The starting design is an antibody Fv that sits against strands and loops of a cold-shock protein from Pseudomonas, with both variable domains touching the target.

Target sequence: MEKLTGTIKSFTVETSFRGSDYEAVVTPDNGGPDIKIKGSNLNPSLKPGEKVTYLTTTDPKGNRYYTLNS

Starting design: VH: EVQLVESGGALVQPGRSLRLSCAASGFTFSNYTMHWVRQAPGKGLEWVSGIHWLLGKTGYADSVKGRFTISRDNAKNSLYLQVNSLRAEDTALYYCVKENDFYTYSGLLVKYFEYWGQGTLVTVSS VL: DIVMTQFPLSLPVTPGEPASISCRSSQSLLSINDLNKLDWYLQKPGQSPQLLIYLASNRYSGVPDRFSGSGSGTDFTLKISRVEAEDVGVYYCMQDYGGFTFGQGTRLEIK

In silico complex, binder last:
Amino acid sequence: MEKLTGTIKSFTVETSFRGSDYEAVVTPDNGGPDIKIKGSNLNPSLKPGEKVTYLTTTDPKGNRYYTLNS
Amino acid sequence: EVQLVESGGALVQPGRSLRLSCAASGFTFSNYTMHWVRQAPGKGLEWVSGIHWLLGKTGYADSVKGRFTISRDNAKNSLYLQVNSLRAEDTALYYCVKENDFYTYSGLLVKYFEYWGQGTLVTVSS
Amino acid sequence: DIVMTQFPLSLPVTPGEPASISCRSSQSLLSINDLNKLDWYLQKPGQSPQLLIYLASNRYSGVPDRFSGSGSGTDFTLKISRVEAEDVGVYYCMQDYGGFTFGQGTRLEIK
Repeated sequence: MEKLTGTIKSFTVETSFRGSDYEAVVTPDNGGPDIKIKGSNLNPSLKPGEKVTYLTTTDPKGNRYYTLNS
Repeated sequence: EVQLVESGGALVQPGRSLRLSCAASGFTFSNYTMHWVRQAPGKGLEWVSGIHWLLGKTGYADSVKGRFTISRDNAKNSLYLQVNSLRAEDTALYYCVKENDFYTYSGLLVKYFEYWGQGTLVTVSS
Repeated sequence: DIVMTQFPLSLPVTPGEPASISCRSSQSLLSINDLNKLDWYLQKPGQSPQLLIYLASNRYSGVPDRFSGSGSGTDFTLKISRVEAEDVGVYYCMQDYGGFTFGQGTRLEIK
């Protein structure tokens, strides 16, 4: 599990009484292309320009995902 | 074994109130979002209300907002629905429903209605 | 409000034959996370509803593999590859994208 850093370019939320689904567009600090990180959280509140850490995770089938570190 | 047992349904006149209860067992009640769903006789299903397990936030169908109040008592493993200003169109079998949720490897939250009780019947008639 | 429309409303089937039930939503059920927020329930005669399929295509634990779900966006299908007598009842789709709305139900009967 590898921790990485970047900056929020955009953060979009779909909210309900049961929490929120989100899509974050993140500019990686390592200079790679912007990535989309999708997830769910109870009260997500990130804004463009905020610094974030994110993880690469791998499922049992070998598929790789980005997740925000929370 | 998960069990949801509803009670409190009755025959009442329009404008009256009832308190519906759901006794839960076989799971850690405080860890789950709970709902009420109703079914008018011979009709389909209609969601009524829900209450989030951690946030305590509530949701209501537009048809019951301001008249119904959902609550829970985690110490008693019980879900409640206070139903006020009852109308003929509130006549239905009221189900207690347990939601399940889990996170995928990619951090997405999956939610569904997992277990339903047998229902308690509310009849609103003049 | 998101309207869910099922068809057919009544489905007589000979045992051993396939069945197909359609569900259409008034708007896309595809979330920002690319999940189709559509579930299927069966209500057998005299019983409470039970979950069959969640997120359009995932069978709930214990549901026989003759049940399958497919579709995306606004159009969804539940298929039973070979209908058995125990499959009789009313099938409901439900959206969980914005609020909660059920279809009107499809009554499956043995003819």

The structures are computed, and each mutation's effect is inferred from the predicted interface, so nothing here is measured. Numbering runs sequentially along each chain and follows no antibody scheme.

A target loop bearing Phe17 and Arg18 lies between the antibody's domains. Heavy-chain Trp47 and light-chain Phe100 rest against the phenylalanine, while heavy-chain Glu99 and light-chain Asp96 form salt bridges with the arginine. Light-chain CDR-L1 covers a charged patch comprising target Glu14, Asp21 and Lys38. Heavy-chain CDR-H3 hydrogen-bonds to target Ser40, and CDR-H2 meets target Leu42.

In round 1, heavy-chain p.Leu54Glu and light-chain p.Tyr97Arg leave predicted binding about the same. The glutamate lies against target Leu42 as the leucine does, and the arginine replaces the tyrosine's hydrogen bond and packing at target Glu14 with a salt bridge. This may be an even trade, since exposed charges give up water to pair. Neither mutation is kept.

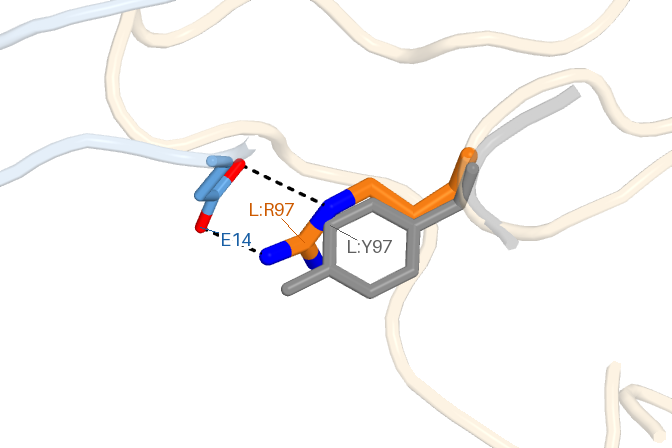
Light-chain p.Tyr97Arg beside target Glu14, with the old side chain gray, the new one orange and the target blue. The close-ups each come from a single predicted structure, whose polar contacts are dashed; the text counts only contacts that most of the models share.

Round 2 combines heavy-chain p.Leu55Ser with light-chain p.Ile32Lys and is predicted to bind far worse. In the starting design, the leucine touches target Leu42, while the isoleucine nestles among target Thr12, Glu14, Asp21, Tyr22 and Glu23. Lysine might seem suited to those acids, but it lacks isoleucine's compact, branched surface. Lost nonpolar packing at either site is plausible, although the variant cannot be placed reliably enough to check.

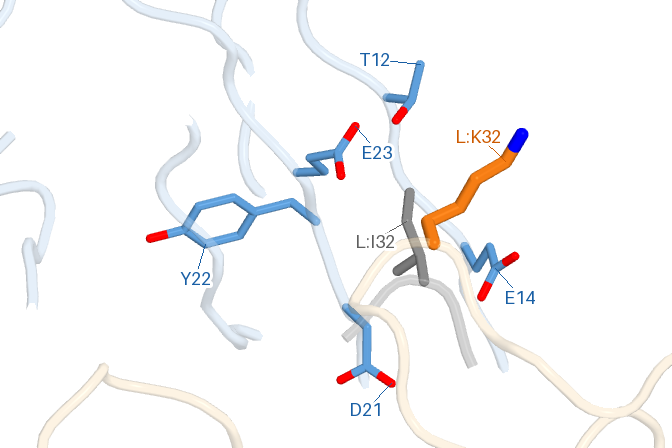
Light-chain p.Ile32Lys among target Thr12, Glu14, Asp21, Tyr22 and Glu23.

With heavy-chain p.Tyr105Arg and light-chain p.Ile32Tyr in round 3, the modelled interface deteriorates sharply. The first removes a ring that rests on target Asp59 and Pro60, and the second puts a ring in the isoleucine's niche. Lost packing or crowding could be responsible, but no dependable binding geometry emerges.

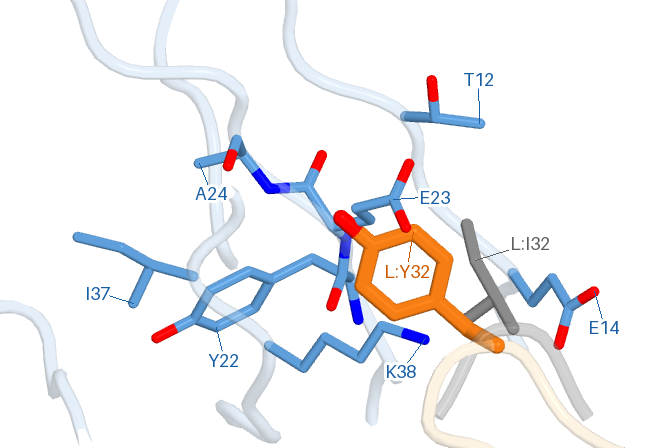
Light-chain p.Ile32Tyr laid onto the earlier design's pose, near target Thr12, Glu14, Tyr22, Glu23 and Lys38.

Round 4, light-chain p.Ser31Gly with light-chain p.Asn33Asp, is computed to be unfavorable. The serine only grazes the target, but the asparagine hydrogen-bonds to target Asp21, Ser40 and the backbone of Gly39. Aspartate loses these bonds and sets a negative charge beside target Asp21. Repulsion is a likely cause, though glycine may also loosen the loop.

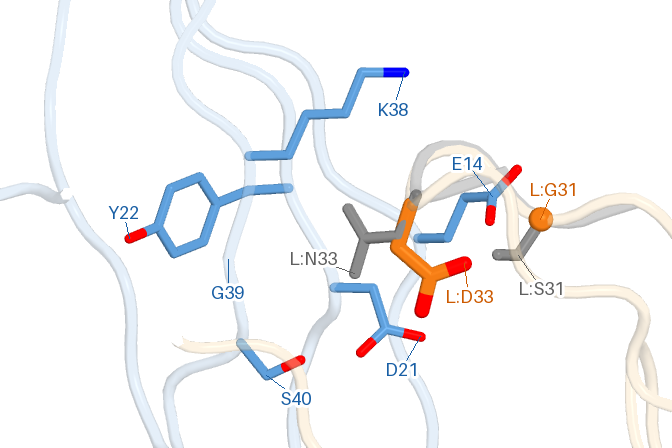
Light-chain p.Asn33Asp and p.Ser31Gly near target Glu14, Asp21, Gly39 and Ser40.

Heavy-chain p.Tyr105Trp and light-chain p.Asn33Arg, in round 5, are expected to give a much weaker binder. Both enlarge a contact residue, the first against target Asp59 and Pro60 and the second beside target Asp21. Arginine complements that acid in charge but may be too long for the site. The predicted placement is too uncertain to tell, and the starting design remains the best design so far.

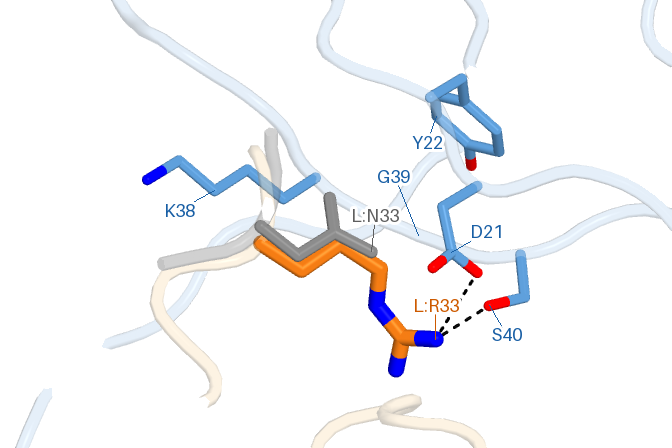
Light-chain p.Asn33Arg with target Asp21, Tyr22, Lys38, Gly39 and Ser40.

Round 6 pairs heavy-chain p.Leu54Glu with light-chain p.Ile32Val and is predicted to bind better. Valine keeps most of the isoleucine's packing and its backbone hydrogen bond to target Glu14, giving up contact with target Glu23 and a backbone bond to target Lys38. Light-chain Asn33 and Asp34 now settle against that lysine, while heavy-chain Glu54 and Leu55 only brush target Leu42. A smaller branched residue may let CDR-L1 seat more closely, but the gain belongs to the pair. Both mutations are carried forward.

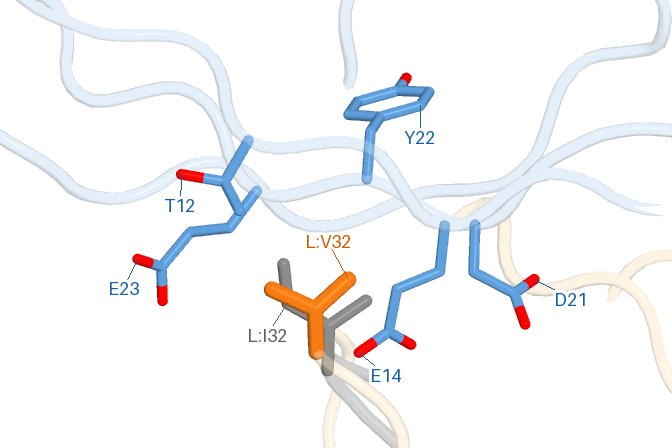
Light-chain p.Ile32Val among target Thr12, Glu14, Asp21, Tyr22 and Glu23.

In round 7, heavy-chain p.Leu108Met and light-chain p.Asn33Thr are computed to be roughly neutral. Methionine retains the leucine's contact with target Lys38 but not Gly39. Threonine touches target Asp21 without the asparagine's hydrogen bonds, and light-chain Val32 gains a backbone bond to target Lys38. A small, uncharged side chain may therefore matter more at light-chain position 33 than those particular bonds. The pair is not adopted.

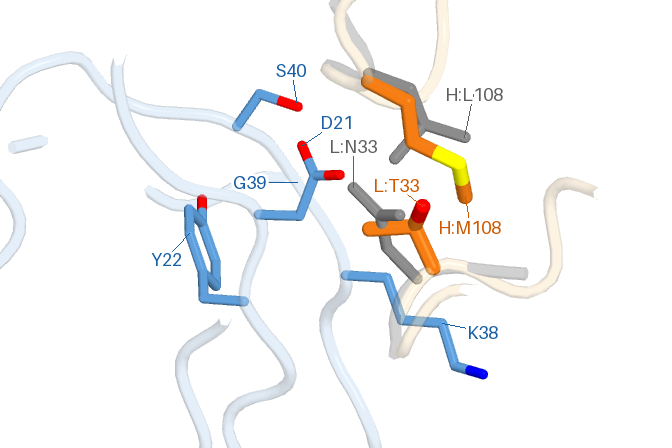
Light-chain p.Asn33Thr and heavy-chain p.Leu108Met around target Asp21, Lys38, Gly39 and Ser40.

Round 8 introduces heavy-chain p.Lys57Arg and p.Leu108Lys, and the modelled interface improves. Arginine preserves the contact with target Phe17, where its flat guanidinium group may suit an aromatic ring. The new lysine only skims target Lys38, Gly39 and Ser40, making less contact than the leucine. The contacts offer no clear explanation for the gain. Both mutations join the best design so far.

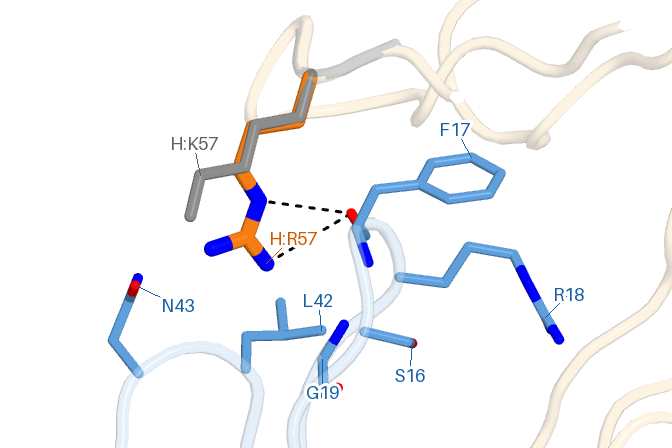
Heavy-chain p.Lys57Arg near target Phe17, Arg18, Leu42 and Asn43.

Heavy-chain p.Ser106Asn and light-chain p.Asn33Gln, in round 9, are computed to be strongly unfavorable. The serine normally lies against target Tyr65, and the asparagine fits among target Asp21, Lys38, Gly39 and Ser40. Glutamine keeps the amide but extends its reach, again suggesting a length limit. With no trustworthy model of this complex, crowding at target Tyr65 remains possible too.

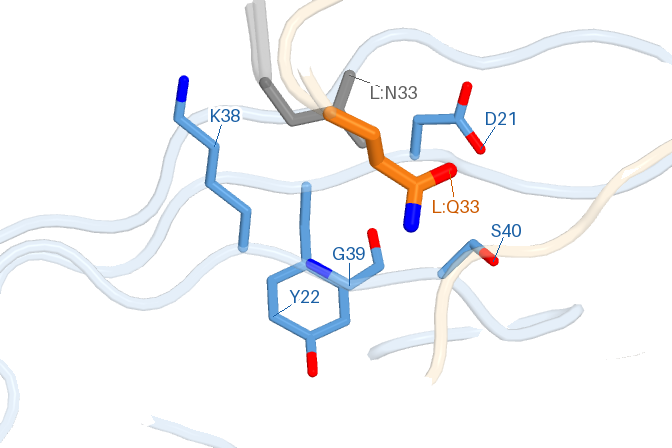
Light-chain p.Asn33Gln with target Asp21, Tyr22, Lys38, Gly39 and Ser40.

The round 10 variant, with heavy-chain p.Lys108Tyr and light-chain p.Asp34Glu, is expected to be a far weaker binder. Tyrosine rests on target Gly39, which the lysine only skims. Glutamate keeps the aspartate's salt bridge to target Lys38 but loses its packing there. Added bulk around these adjacent target residues may strain the fit, though such modest contact changes do not account for so large a loss.

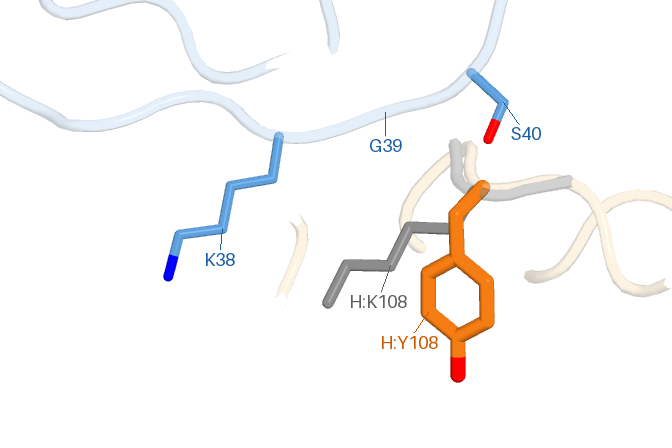
Heavy-chain p.Lys108Tyr beside target Lys38, Gly39 and Ser40.

Round 11 brings heavy-chain p.Gly59Val and p.Lys111Arg and is predicted to bind worse. Valine makes fuller contact with target Phe17 than glycine does. Arginine adds a salt bridge to target Asp21 and a hydrogen bond to the backbone of target Arg18, while staying near that residue's positive charge. However, heavy-chain Trp47 loses target Phe17, and heavy-chain Thr33 shifts from target Arg18 to Phe17. The new contacts may cost the target loop its original seating.

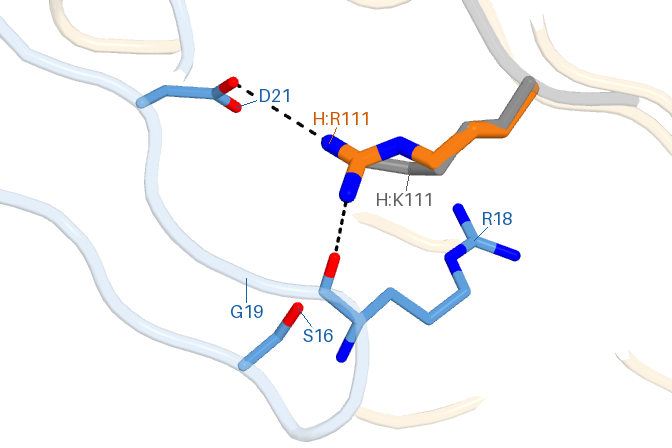
Heavy-chain p.Lys111Arg with target Ser16, Arg18, Gly19 and Asp21.

With heavy-chain p.Glu54His and p.Glu99Trp in round 12, the modelled interface deteriorates severely. Heavy-chain Glu54 scarcely reaches target Leu42, whereas heavy-chain Glu99 lies against target Arg18 and pairs with its charge. Replacing that partner with a bulky neutral ring seems the likelier cause, but the variant has no reliable placement to confirm it.

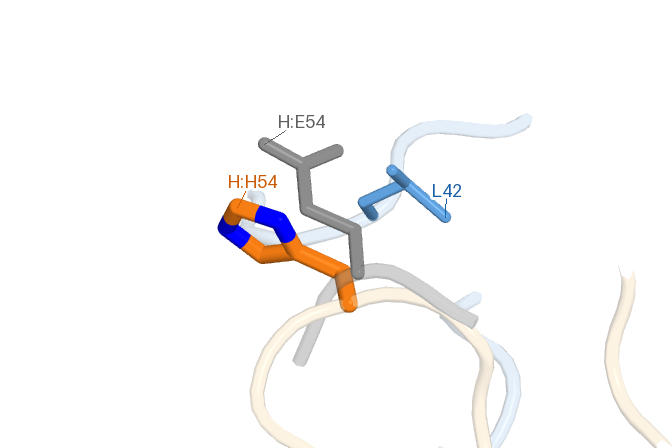
Heavy-chain p.Glu54His laid onto the earlier design's pose, beside target Leu42.

Round 13 applies light-chain p.Val32Ile and p.Tyr97Arg to the round 8 design, with little change in predicted binding. Isoleucine regains target Glu23, and arginine again exchanges the tyrosine's contacts for a salt bridge to target Glu14. Both branched residues appear acceptable, which cautions against crediting valine alone for round 6. Neither mutation is retained.

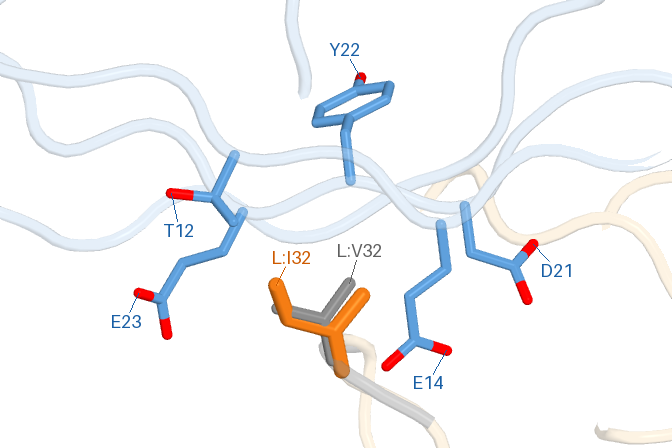
Light-chain p.Val32Ile among target Thr12, Glu14, Asp21, Tyr22 and Glu23.

In round 14, heavy-chain p.Leu55Phe and p.Gly107Ser are computed to make little difference. The leucine is only a marginal neighbor of target Leu42 and Asn43, and phenylalanine finds no lasting contact. Serine touches target Thr67 and preserves the glycine's backbone-to-backbone hydrogen bond with target Ser40, which may be why it is tolerated. The best design so far is unchanged.

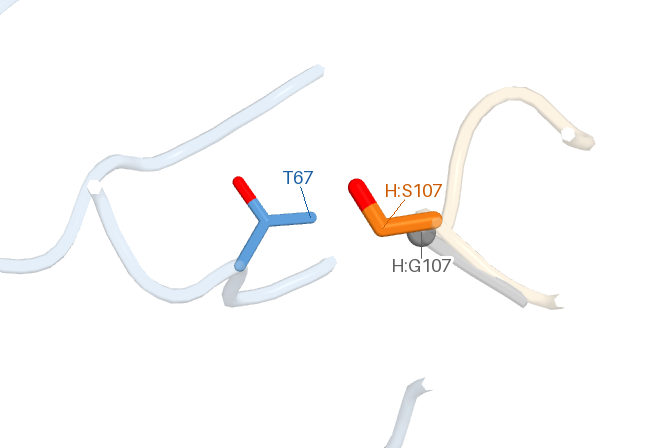
Heavy-chain p.Gly107Ser beside target Thr67.

Round 15 tests heavy-chain p.His52Tyr with light-chain p.Tyr97Lys, and the modelled interface holds about level. The new ring lies against target Arg18 and Leu42 as histidine does, although heavy-chain Trp47 and Arg57 lose touch with target Phe17. Lysine, like arginine earlier, replaces the tyrosine's contacts at target Glu14 with a salt bridge, to no evident advantage. Both mutations are set aside.

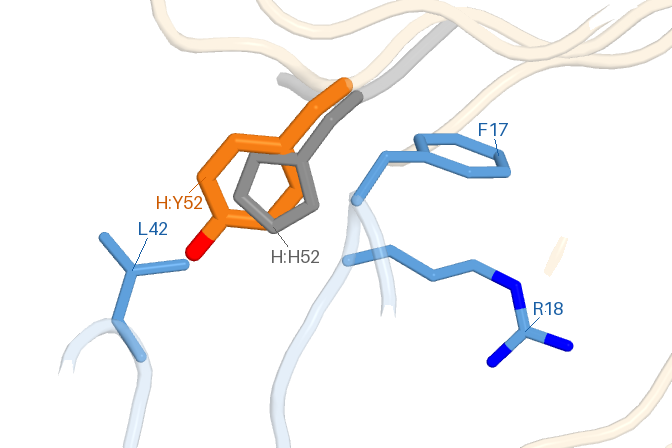
Heavy-chain p.His52Tyr with target Phe17, Arg18 and Leu42.

Heavy-chain p.Glu99Asp and p.Tyr103Leu, in round 16, are expected to yield a weaker binder. The shorter acid keeps the salt bridge to target Arg18 but no longer packs against it, and leucine loses the tyrosine's contact with target Ser40. Heavy-chain Thr33 and Trp47 also part from target Arg18 and Phe17, respectively. Reach may matter as well as charge, although either mutation could be responsible.

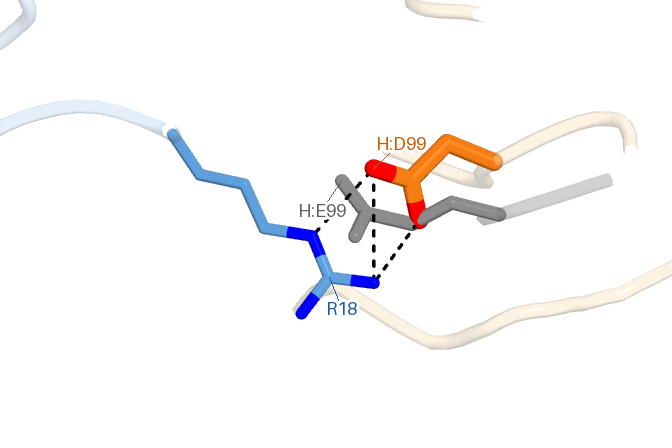
Heavy-chain p.Glu99Asp beside target Arg18.

Round 17 combines heavy-chain p.Tyr32Val with heavy-chain p.Leu109Phe and is computed to be favorable. Neither residue at heavy-chain position 32 touches the target consistently. Phenylalanine keeps the leucine's backbone hydrogen bond to target Ser40 and spreads its ring over target Ser40, Asn41 and Leu42. Heavy-chain Tyr103 and Lys111 gain hydrogen bonds to the backbones of target Ser40 and Arg18, respectively. The ring plausibly fills unused space and steadies CDR-H3, though the valine could contribute indirectly. Both mutations are kept.

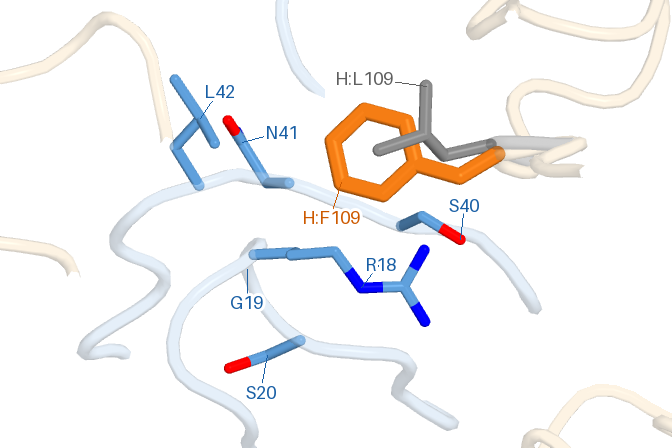
Heavy-chain p.Leu109Phe near target Arg18, Ser40, Asn41 and Leu42.

This is the best design overall, and it is predicted to bind far better than the start. It carries heavy-chain p.Tyr32Val, p.Leu54Glu, p.Lys57Arg, p.Leu108Lys and p.Leu109Phe, together with light-chain p.Ile32Val. In its confidently modelled interface, heavy-chain Arg57 also hydrogen-bonds to target Asn43 and to the backbones of target Phe17 and Leu42.

Final design: VH: EVQLVESGGALVQPGRSLRLSCAASGFTFSNVTMHWVRQAPGKGLEWVSGIHWELGRTGYADSVKGRFTISRDNAKNSLYLQVNSLRAEDTALYYCVKENDFYTYSGKFVKYFEYWGQGTLVTVSS VL: DIVMTQFPLSLPVTPGEPASISCRSSQSLLSVNDLNKLDWYLQKPGQSPQLLIYLASNRYSGVPDRFSGSGSGTDFTLKISRVEAEDVGVYYCMQDYGGFTFGQGTRLEIK

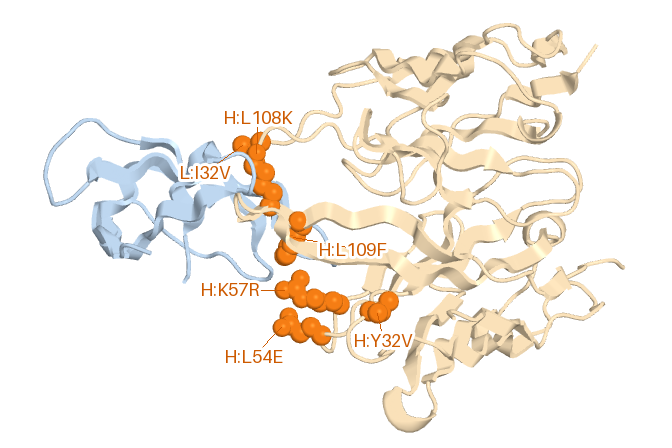
The whole final complex, with the target pale blue, the binder pale orange and the side chains that differ from the start as orange spheres.

Because the mutations come in pairs, preferences at single positions remain inferences. The predictions favor enclosing target Phe17 and Arg18 with rings and acids: heavy-chain Trp47 and Glu99, and light-chain Phe100 and Asp96. On the charged patch, they favor a branched nonpolar valine or isoleucine at light-chain position 32, a small neutral asparagine or threonine at 33, and aspartate at 34. From target Ser40 to Asn43, they favor the CDR-H3 backbone hydrogen bonds, aromatic heavy-chain Tyr103 and Phe109, and the hydrogen-bonding reach of heavy-chain Arg57. Heavy-chain position 108 accommodates a flexible residue such as lysine, and light-chain position 97 accepts tyrosine or a positive charge.

The predictions disfavor designs with lysine or a ring at light-chain position 32, a charged or longer side chain at light-chain position 33, or a shortened or missing acid at heavy-chain position 99. An added salt bridge brings no computed gain in these rounds, which suggests that fit deserves attention before charge.